User: My target is the double-stranded RNA-binding domain of ribonuclease 3 from Corynebacterium glutamicum.

Target: DWKTTLQEELAQRKRPMAEYSATSVGPDHDLVFTAIVTLEGEEMGRGEGPNKKLAEQEAAHQAFRKLRE

Starting nanobody: QVQLVESGGGSVQAGGSLRLSCAASGYISSTAYMGWFRQAPGKEREGVAALIEVSGRTYYADSVKGRFTVSLDNAKNTVYLQMNSLKPEDTALYYCAADVFERVGPRTYEPAGYWGQGTQVTVSA

Predicted complex (target, then binder):
């Protein structure tokens, strides 16, 4: 998964662990989660999904791609 | 810190239209969603419409679907609520709300909610 992949990439680069935060909106039966991932205090990715885990994985995917730019 | 200012409220006859605006200032790039809530006299506050910044996905209460449209002008950090085919039942104090990711430590962000003061919408029969 992308959270694990991002963590391994950061470790190879000798950078600190990523930090995640998430919130949700919508009716209880149809929540949408939005997550960000920050690297050393800088937002590097955002994602959304039907639960916190999937939203964080999308955020991590975006951050991973940004690191490889 | 985020500050929300609503405008566009007023009185209108049933069948009419109004457009509410909510200008956001402060640290806006951290916004998770922006949206609109309303509270009629003697009733609990209810969600009306919301827009999720990442995807642009929108949510609407069943009572307003097809009549209300939420939109965002990123350049102005302003969310709008276009209200068409207004009914007396839409009479309420309308609030803008935002959920943002607020920096709470050197590397840590947490969600925080912000509310405007509200703008009155009154729909006459």
């Amino acid at each position: 998964d992308w959270k694990t992949t991002l963590q391994e990439e950061l470790a190879q680069r000798k950078r600190p662990m990523a930090e995640y935060s998430a919130t949700s909106v919508g009716p209880d039966h149809d929540l949408v989660f939005t997550a960000i991932v920050t690297l050393e205090g800088e937002e590097m990715g955002r994602g959304e999904g039907p639960n916190k885990k999937l939203a964080e994985q999308e955020a991590a995917h975006q951050a991973f791609r940004k690191l490889r730019e | 810190q985020v500050q929300l200012v609503e405008s566009g409220g007023g009185s209108v006859q049933a069948g009419g239209s109004l457009r509410l605006s909510c200008a956001a200032s402060g640290y806006i790039s951290s916004t998770a969603y922006m949206g609109w809530f309303r509270q009629a006299p003697g009733k609990e506050r209810e969600g009306v419409a919301a827009l999720i910044e990442v995807s642009g996905r929108t949510y609407y209460a069943d009572s307003v679907k097809g009549r209300f449209t939420v939109s965002l002008d990123n350049a102005k950090n302003t969310v709008y609520l276009q209200m068409n085919s207004l009914k007396p039942e839409d009479t309420a104090l309308y609030y803008c709300a935002a959920d943002v990711f607020e920096r709470v430590g050197p590397r840590t962000y947490e969600p925080a909610g912000y509310w405007g003061q509200g703008t009155q919408v009154t729909v006459s029969a």

Where is the site?

Advisor: On the target's strands and adjoining loops. All structures and binding effects here are computed, not measured, and may be mistaken. Numbering is sequential along each chain, not by an antibody scheme. Each trial mutates the reference, the best binder so far.

User: Give me a call on leucine in place of Ala32 with phenylalanine in place of Tyr33: keep, cut or indifferent?

Advisor: Cut; predicted binding worsens greatly. These CDR1 residues lie against target Thr34 and Val25, and the variant has no reliable pose. Either added bulk or the missing hydroxyl could be responsible.

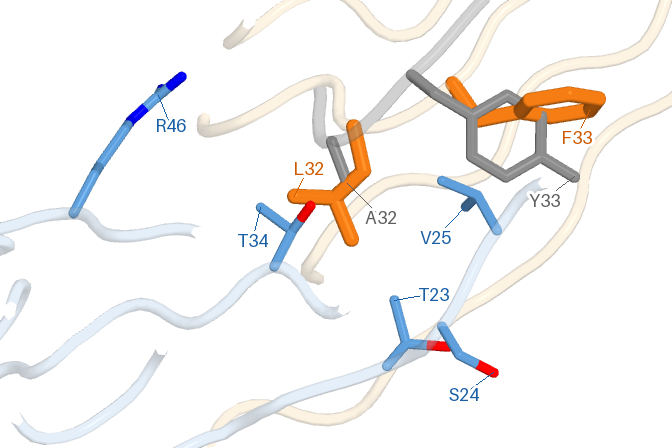
Leu32 and Phe33 near target Val25 and Thr34, with old side chains gray, new ones orange and target residues blue. Each close-up shows one of several predicted models, with close polar atoms joined by dashes; the text follows the consensus of the predictions, so the two can differ.

User: Could tyrosine in place of Arg57 give a tighter hold?

Advisor: No, a much looser predicted hold. This CDR2 arginine rests on target Val32. Tyrosine, stiffer and uncharged, leaves the pose uncertain.

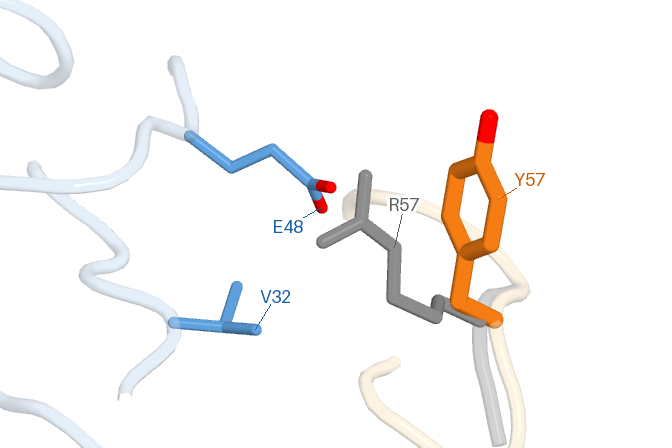
Tyrosine at 57 near target Val32 and Glu48.

User: Is proline in place of Ile52, with asparagine in place of Asp99, an improvement or a regression?

Advisor: A predicted improvement, and the new reference. In CDR2, proline keeps target Val32 but releases Val25, which binder Ala50 picks up, while binder Glu53 gains a salt bridge to target Arg46. In CDR3, residue 99 now packs against target Thr23 instead of hydrogen-bonding to it. Neither mutation can be credited alone.

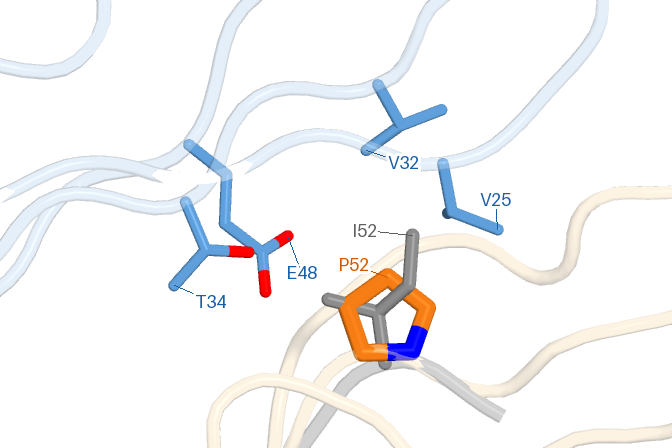
Proline at 52 near target Val25 and Val32.

User: What does histidine in place of Tyr59, with lysine in place of Arg107, do to binding?

Advisor: It weakens predicted binding. CDR2 residue 59 moves from target Gly26 and Pro27 to Val32, while CDR3 lysine touches target Glu40 as arginine does. Their effects can't be separated.

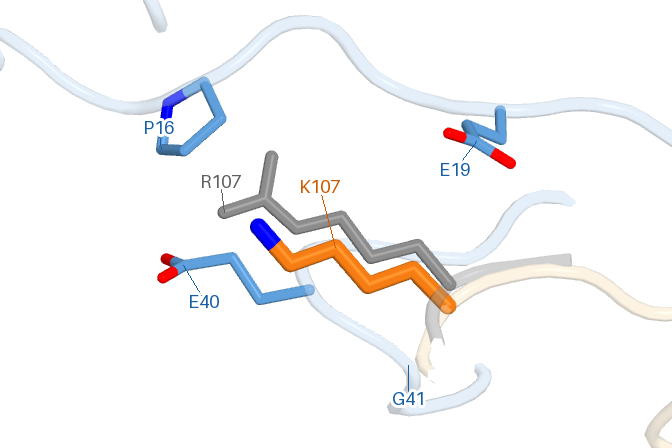
Lysine at 107 near target Pro16 and Glu40.

User: Would ordering aspartate in place of Ser30 give me a better binder?

Advisor: No, a worse one is predicted. This CDR1 serine hydrogen-bonds to target Glu43 and Arg46. Aspartate pairs with the arginine but sits near the glutamate, probably causing repulsion. Binder Ala50 also loses target Val25.

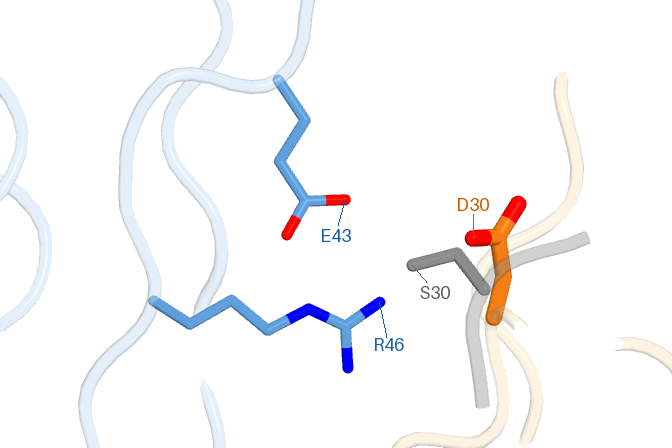
Aspartate at 30 near target Glu43 and Arg46.

User: Do you estimate that proline in place of Ser30 strengthens, weakens or preserves binding?

Advisor: Weakens it greatly, by this estimate, with no dependable pose. Proline lacks serine's hydroxyl and may distort the loop.

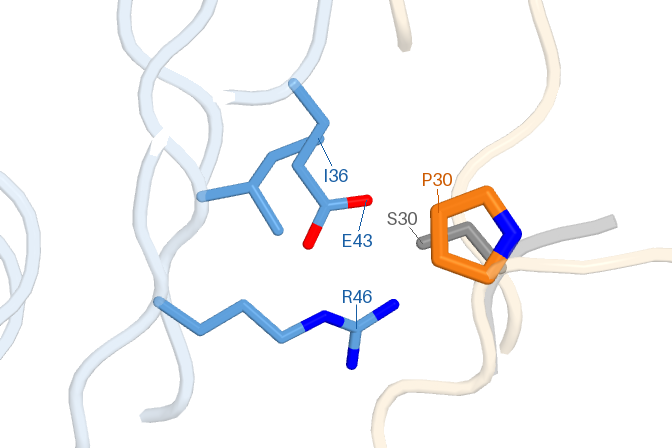
Proline at 30 near target Glu43 and Arg46.

User: Glycine in place of Pro52 with threonine in place of Glu53: keep, cut or indifferent?

Advisor: Cut; predicted binding worsens. Glycine, having no side chain, gives up target Val32, and threonine only grazes target Arg46, losing the salt bridge.

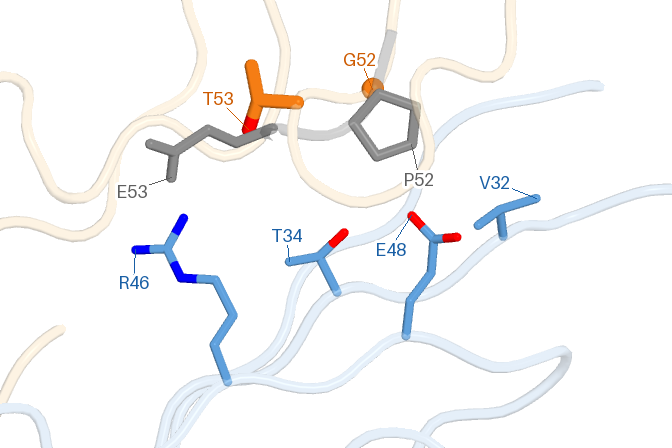
Gly52 and Thr53 near target Val32 and Arg46.

User: Could threonine in place of Glu53, alone, tighten the hold?

Advisor: No, the predicted hold stays similar, so the reference stands. Threonine drops the bridge to target Arg46 and just brushes Glu48. That bridge seems dispensable, pointing to glycine as the previous trial's problem.

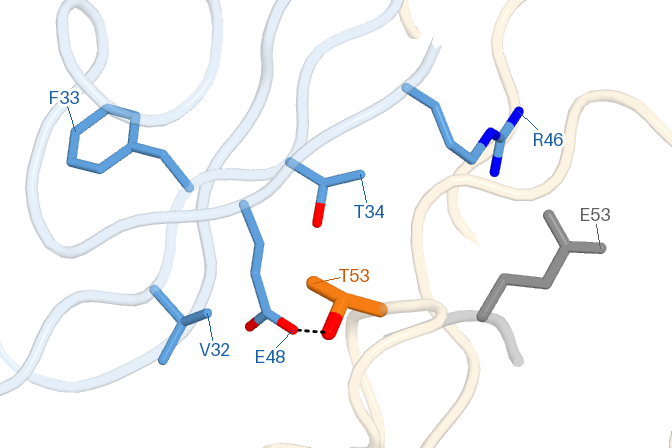
Threonine at 53 near target Arg46 and Glu48.

User: Is isoleucine in place of Tyr109 an improvement or a regression?

Advisor: A large predicted regression, with no trustworthy pose. This CDR3 tyrosine covers target Ile36, Thr38 and Gly41, hydrogen-bonds to Gly41's backbone, and bonds to target Ser21 through its own backbone. Isoleucine lacks the ring and hydroxyl that probably anchor it.

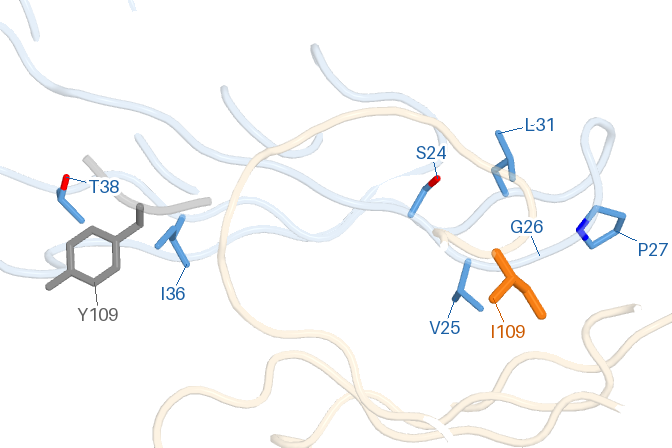
Isoleucine at 109, with target Ile36 and Thr38.

User: What does threonine in place of Tyr59 do?

Advisor: It strengthens predicted binding and becomes the reference. Threonine keeps target Gly26 and trades Pro27 for Val32, while binder Arg57 gains a salt bridge to target Asp30. The smaller side chain may let CDR2 settle closer.

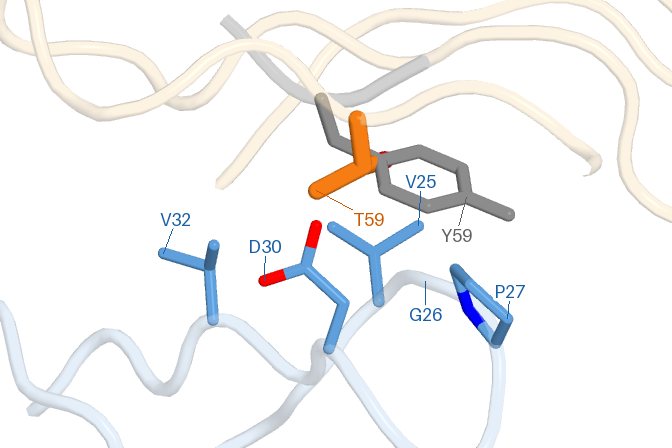
Threonine at 59 near target Gly26, Asp30 and Val32.

User: Would methionine in place of Arg57 give me a better binder?

Advisor: No, a far worse one is predicted. Methionine cannot pair with target Asp30 and leaves Val32, while binder residues 50, 52 and 59 also lose packing. Arginine appears to steady this whole region.

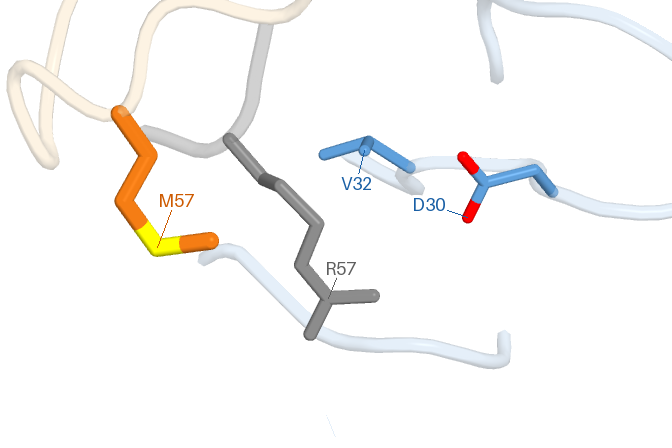
Methionine at 57 near target Asp30 and Val32.

User: Does tyrosine in place of Pro111 strengthen, weaken or preserve binding?

Advisor: Weakens it sharply, by this estimate. This CDR3 proline sits against target Thr23, and the variant finds no convincing pose. Tyrosine may be too large, or the loop may need proline's rigidity.

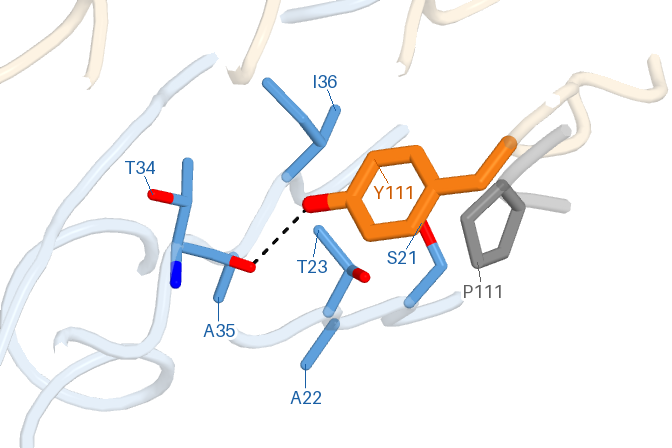
Tyrosine at 111 near target Ser21, Thr23 and Thr34.

User: Your call on lysine in place of Gly56?

Advisor: Indifferent; predicted binding is flat, so glycine stays. It skims target Glu48 from CDR2, and lysine finds no lasting partner. Binder Ser55 gains hydrogen bonds to Glu48 without evident benefit.

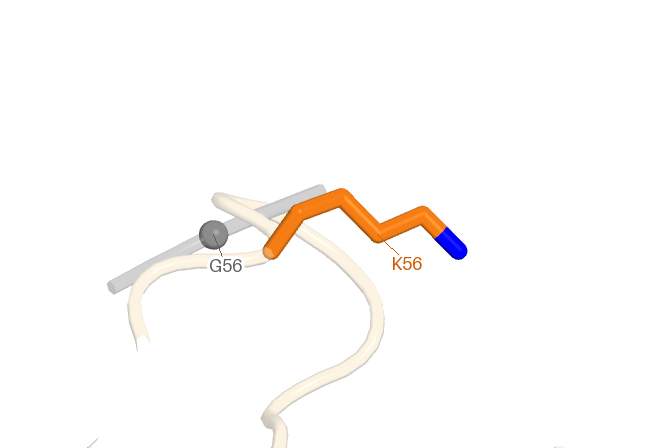
Lysine at 56, with no target residue close enough to draw.

User: Could tyrosine in place of Thr59, with proline in place of Asn99, tighten the hold?

Advisor: No, a far looser hold is predicted. The originals touch target Gly26 and Val32, and Thr23, respectively; the variant's pose is unclear. An earlier reference differs only in having Asn99 and does settle, so proline probably disrupts CDR3.

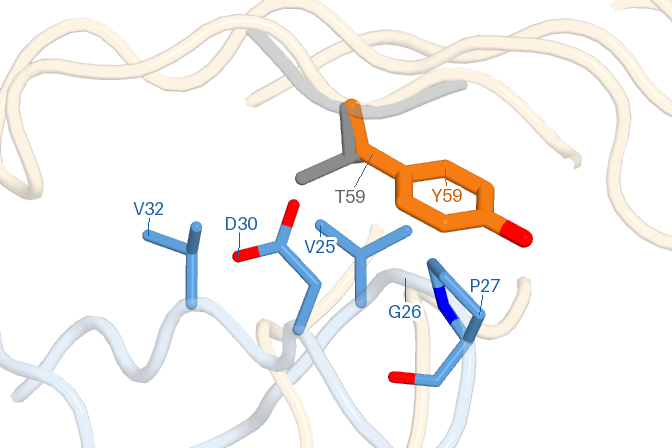
Tyrosine at 59 near target Gly26, Pro27 and Val32.

User: Is methionine in place of Glu53 an improvement or a regression?

Advisor: A predicted improvement, carried forward as the reference. Methionine gives up target Arg46 and scarcely reaches Glu48, to which binder Ser55 gains a hydrogen bond. Threonine also removes the charge without helping, so these contacts don't fully explain the gain.

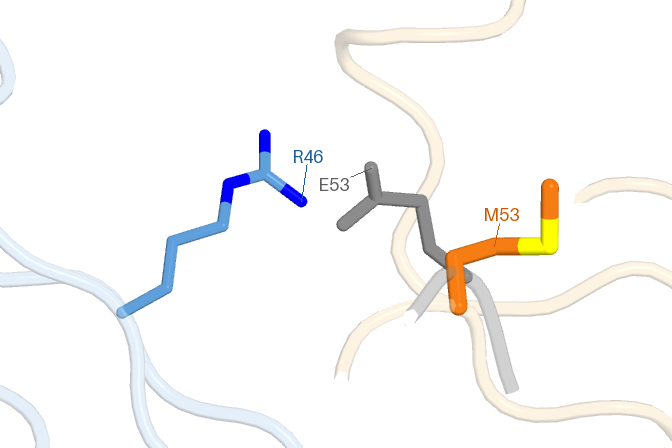
Methionine at 53 near target Arg46.

User: What does glycine in place of Thr108 do?

Advisor: It weakens predicted binding greatly. Both residues hardly touch target Glu19, yet the pose shifts: binder Arg103 loses its hydrogen bond to target Gly41, and binder Arg107 leaves target Glu40. Glycine's flexibility may loosen CDR3.

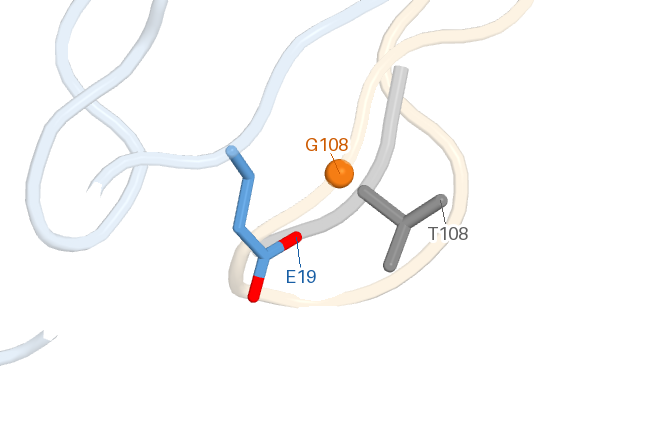
Glycine at 108 near target Glu19.

User: Would valine in place of Tyr33 give me a better binder?

Advisor: No, a much worse one is predicted. Tyrosine spans target Thr23 and Val25; valine reaches only Val25. Other contacts rearrange, and although some are new, binder Arg57 loses its bridge to target Asp30. The larger side chain probably helps seat the binder.

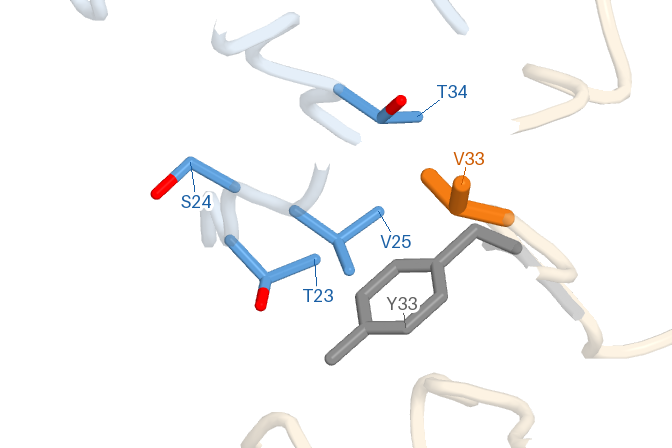
Valine at 33 near target Thr23 and Val25.

User: Which design comes out best, and what does this target want?

Advisor: The one carrying Pro52, Met53, Thr59 and Asn99, with a confident modelled interface and far better predicted binding than the start.

Final design: QVQLVESGGGSVQAGGSLRLSCAASGYISSTAYMGWFRQAPGKEREGVAALPMVSGRTTYADSVKGRFTVSLDNAKNTVYLQMNSLKPEDTALYYCAANVFERVGPRTYEPAGYWGQGTQVTVSA

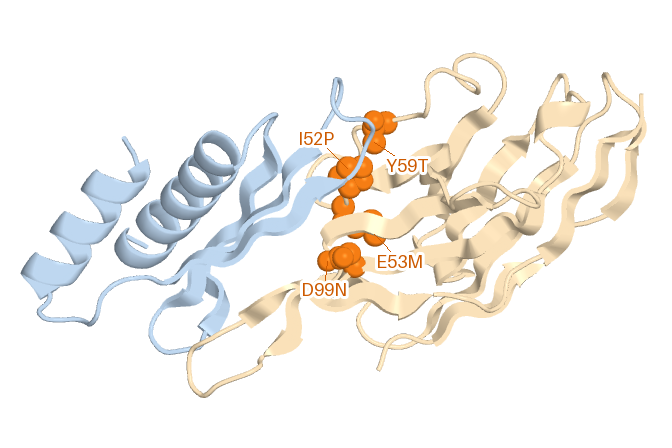
The final complex, target pale blue and binder pale orange, with changed side chains as orange spheres.

The predictions favor aromatic side chains across the target's strands: binder Tyr33 on Thr23 and Val25, and binder Tyr109 on Ile36 and Thr38, bonding to Gly41's backbone. Binder Phe101 also lies broadly across the strands, though no trial tests it.

In CDR2, they favor compact Pro52 against target Val32, positive Arg57 opposite target Asp30, and small, polar Thr59, which also hydrogen-bonds to that aspartate in the final model. Methionine does best at 53, despite little contact, and 56 tolerates lysine.

They disfavor aspartate or proline at binder position 30, uncharged replacements at 57, smaller aliphatic residues at 33 or 109, and bulk at 111. Changes likely to alter loop shape, such as glycine at 52 or 108 and proline at 99, also look best avoided.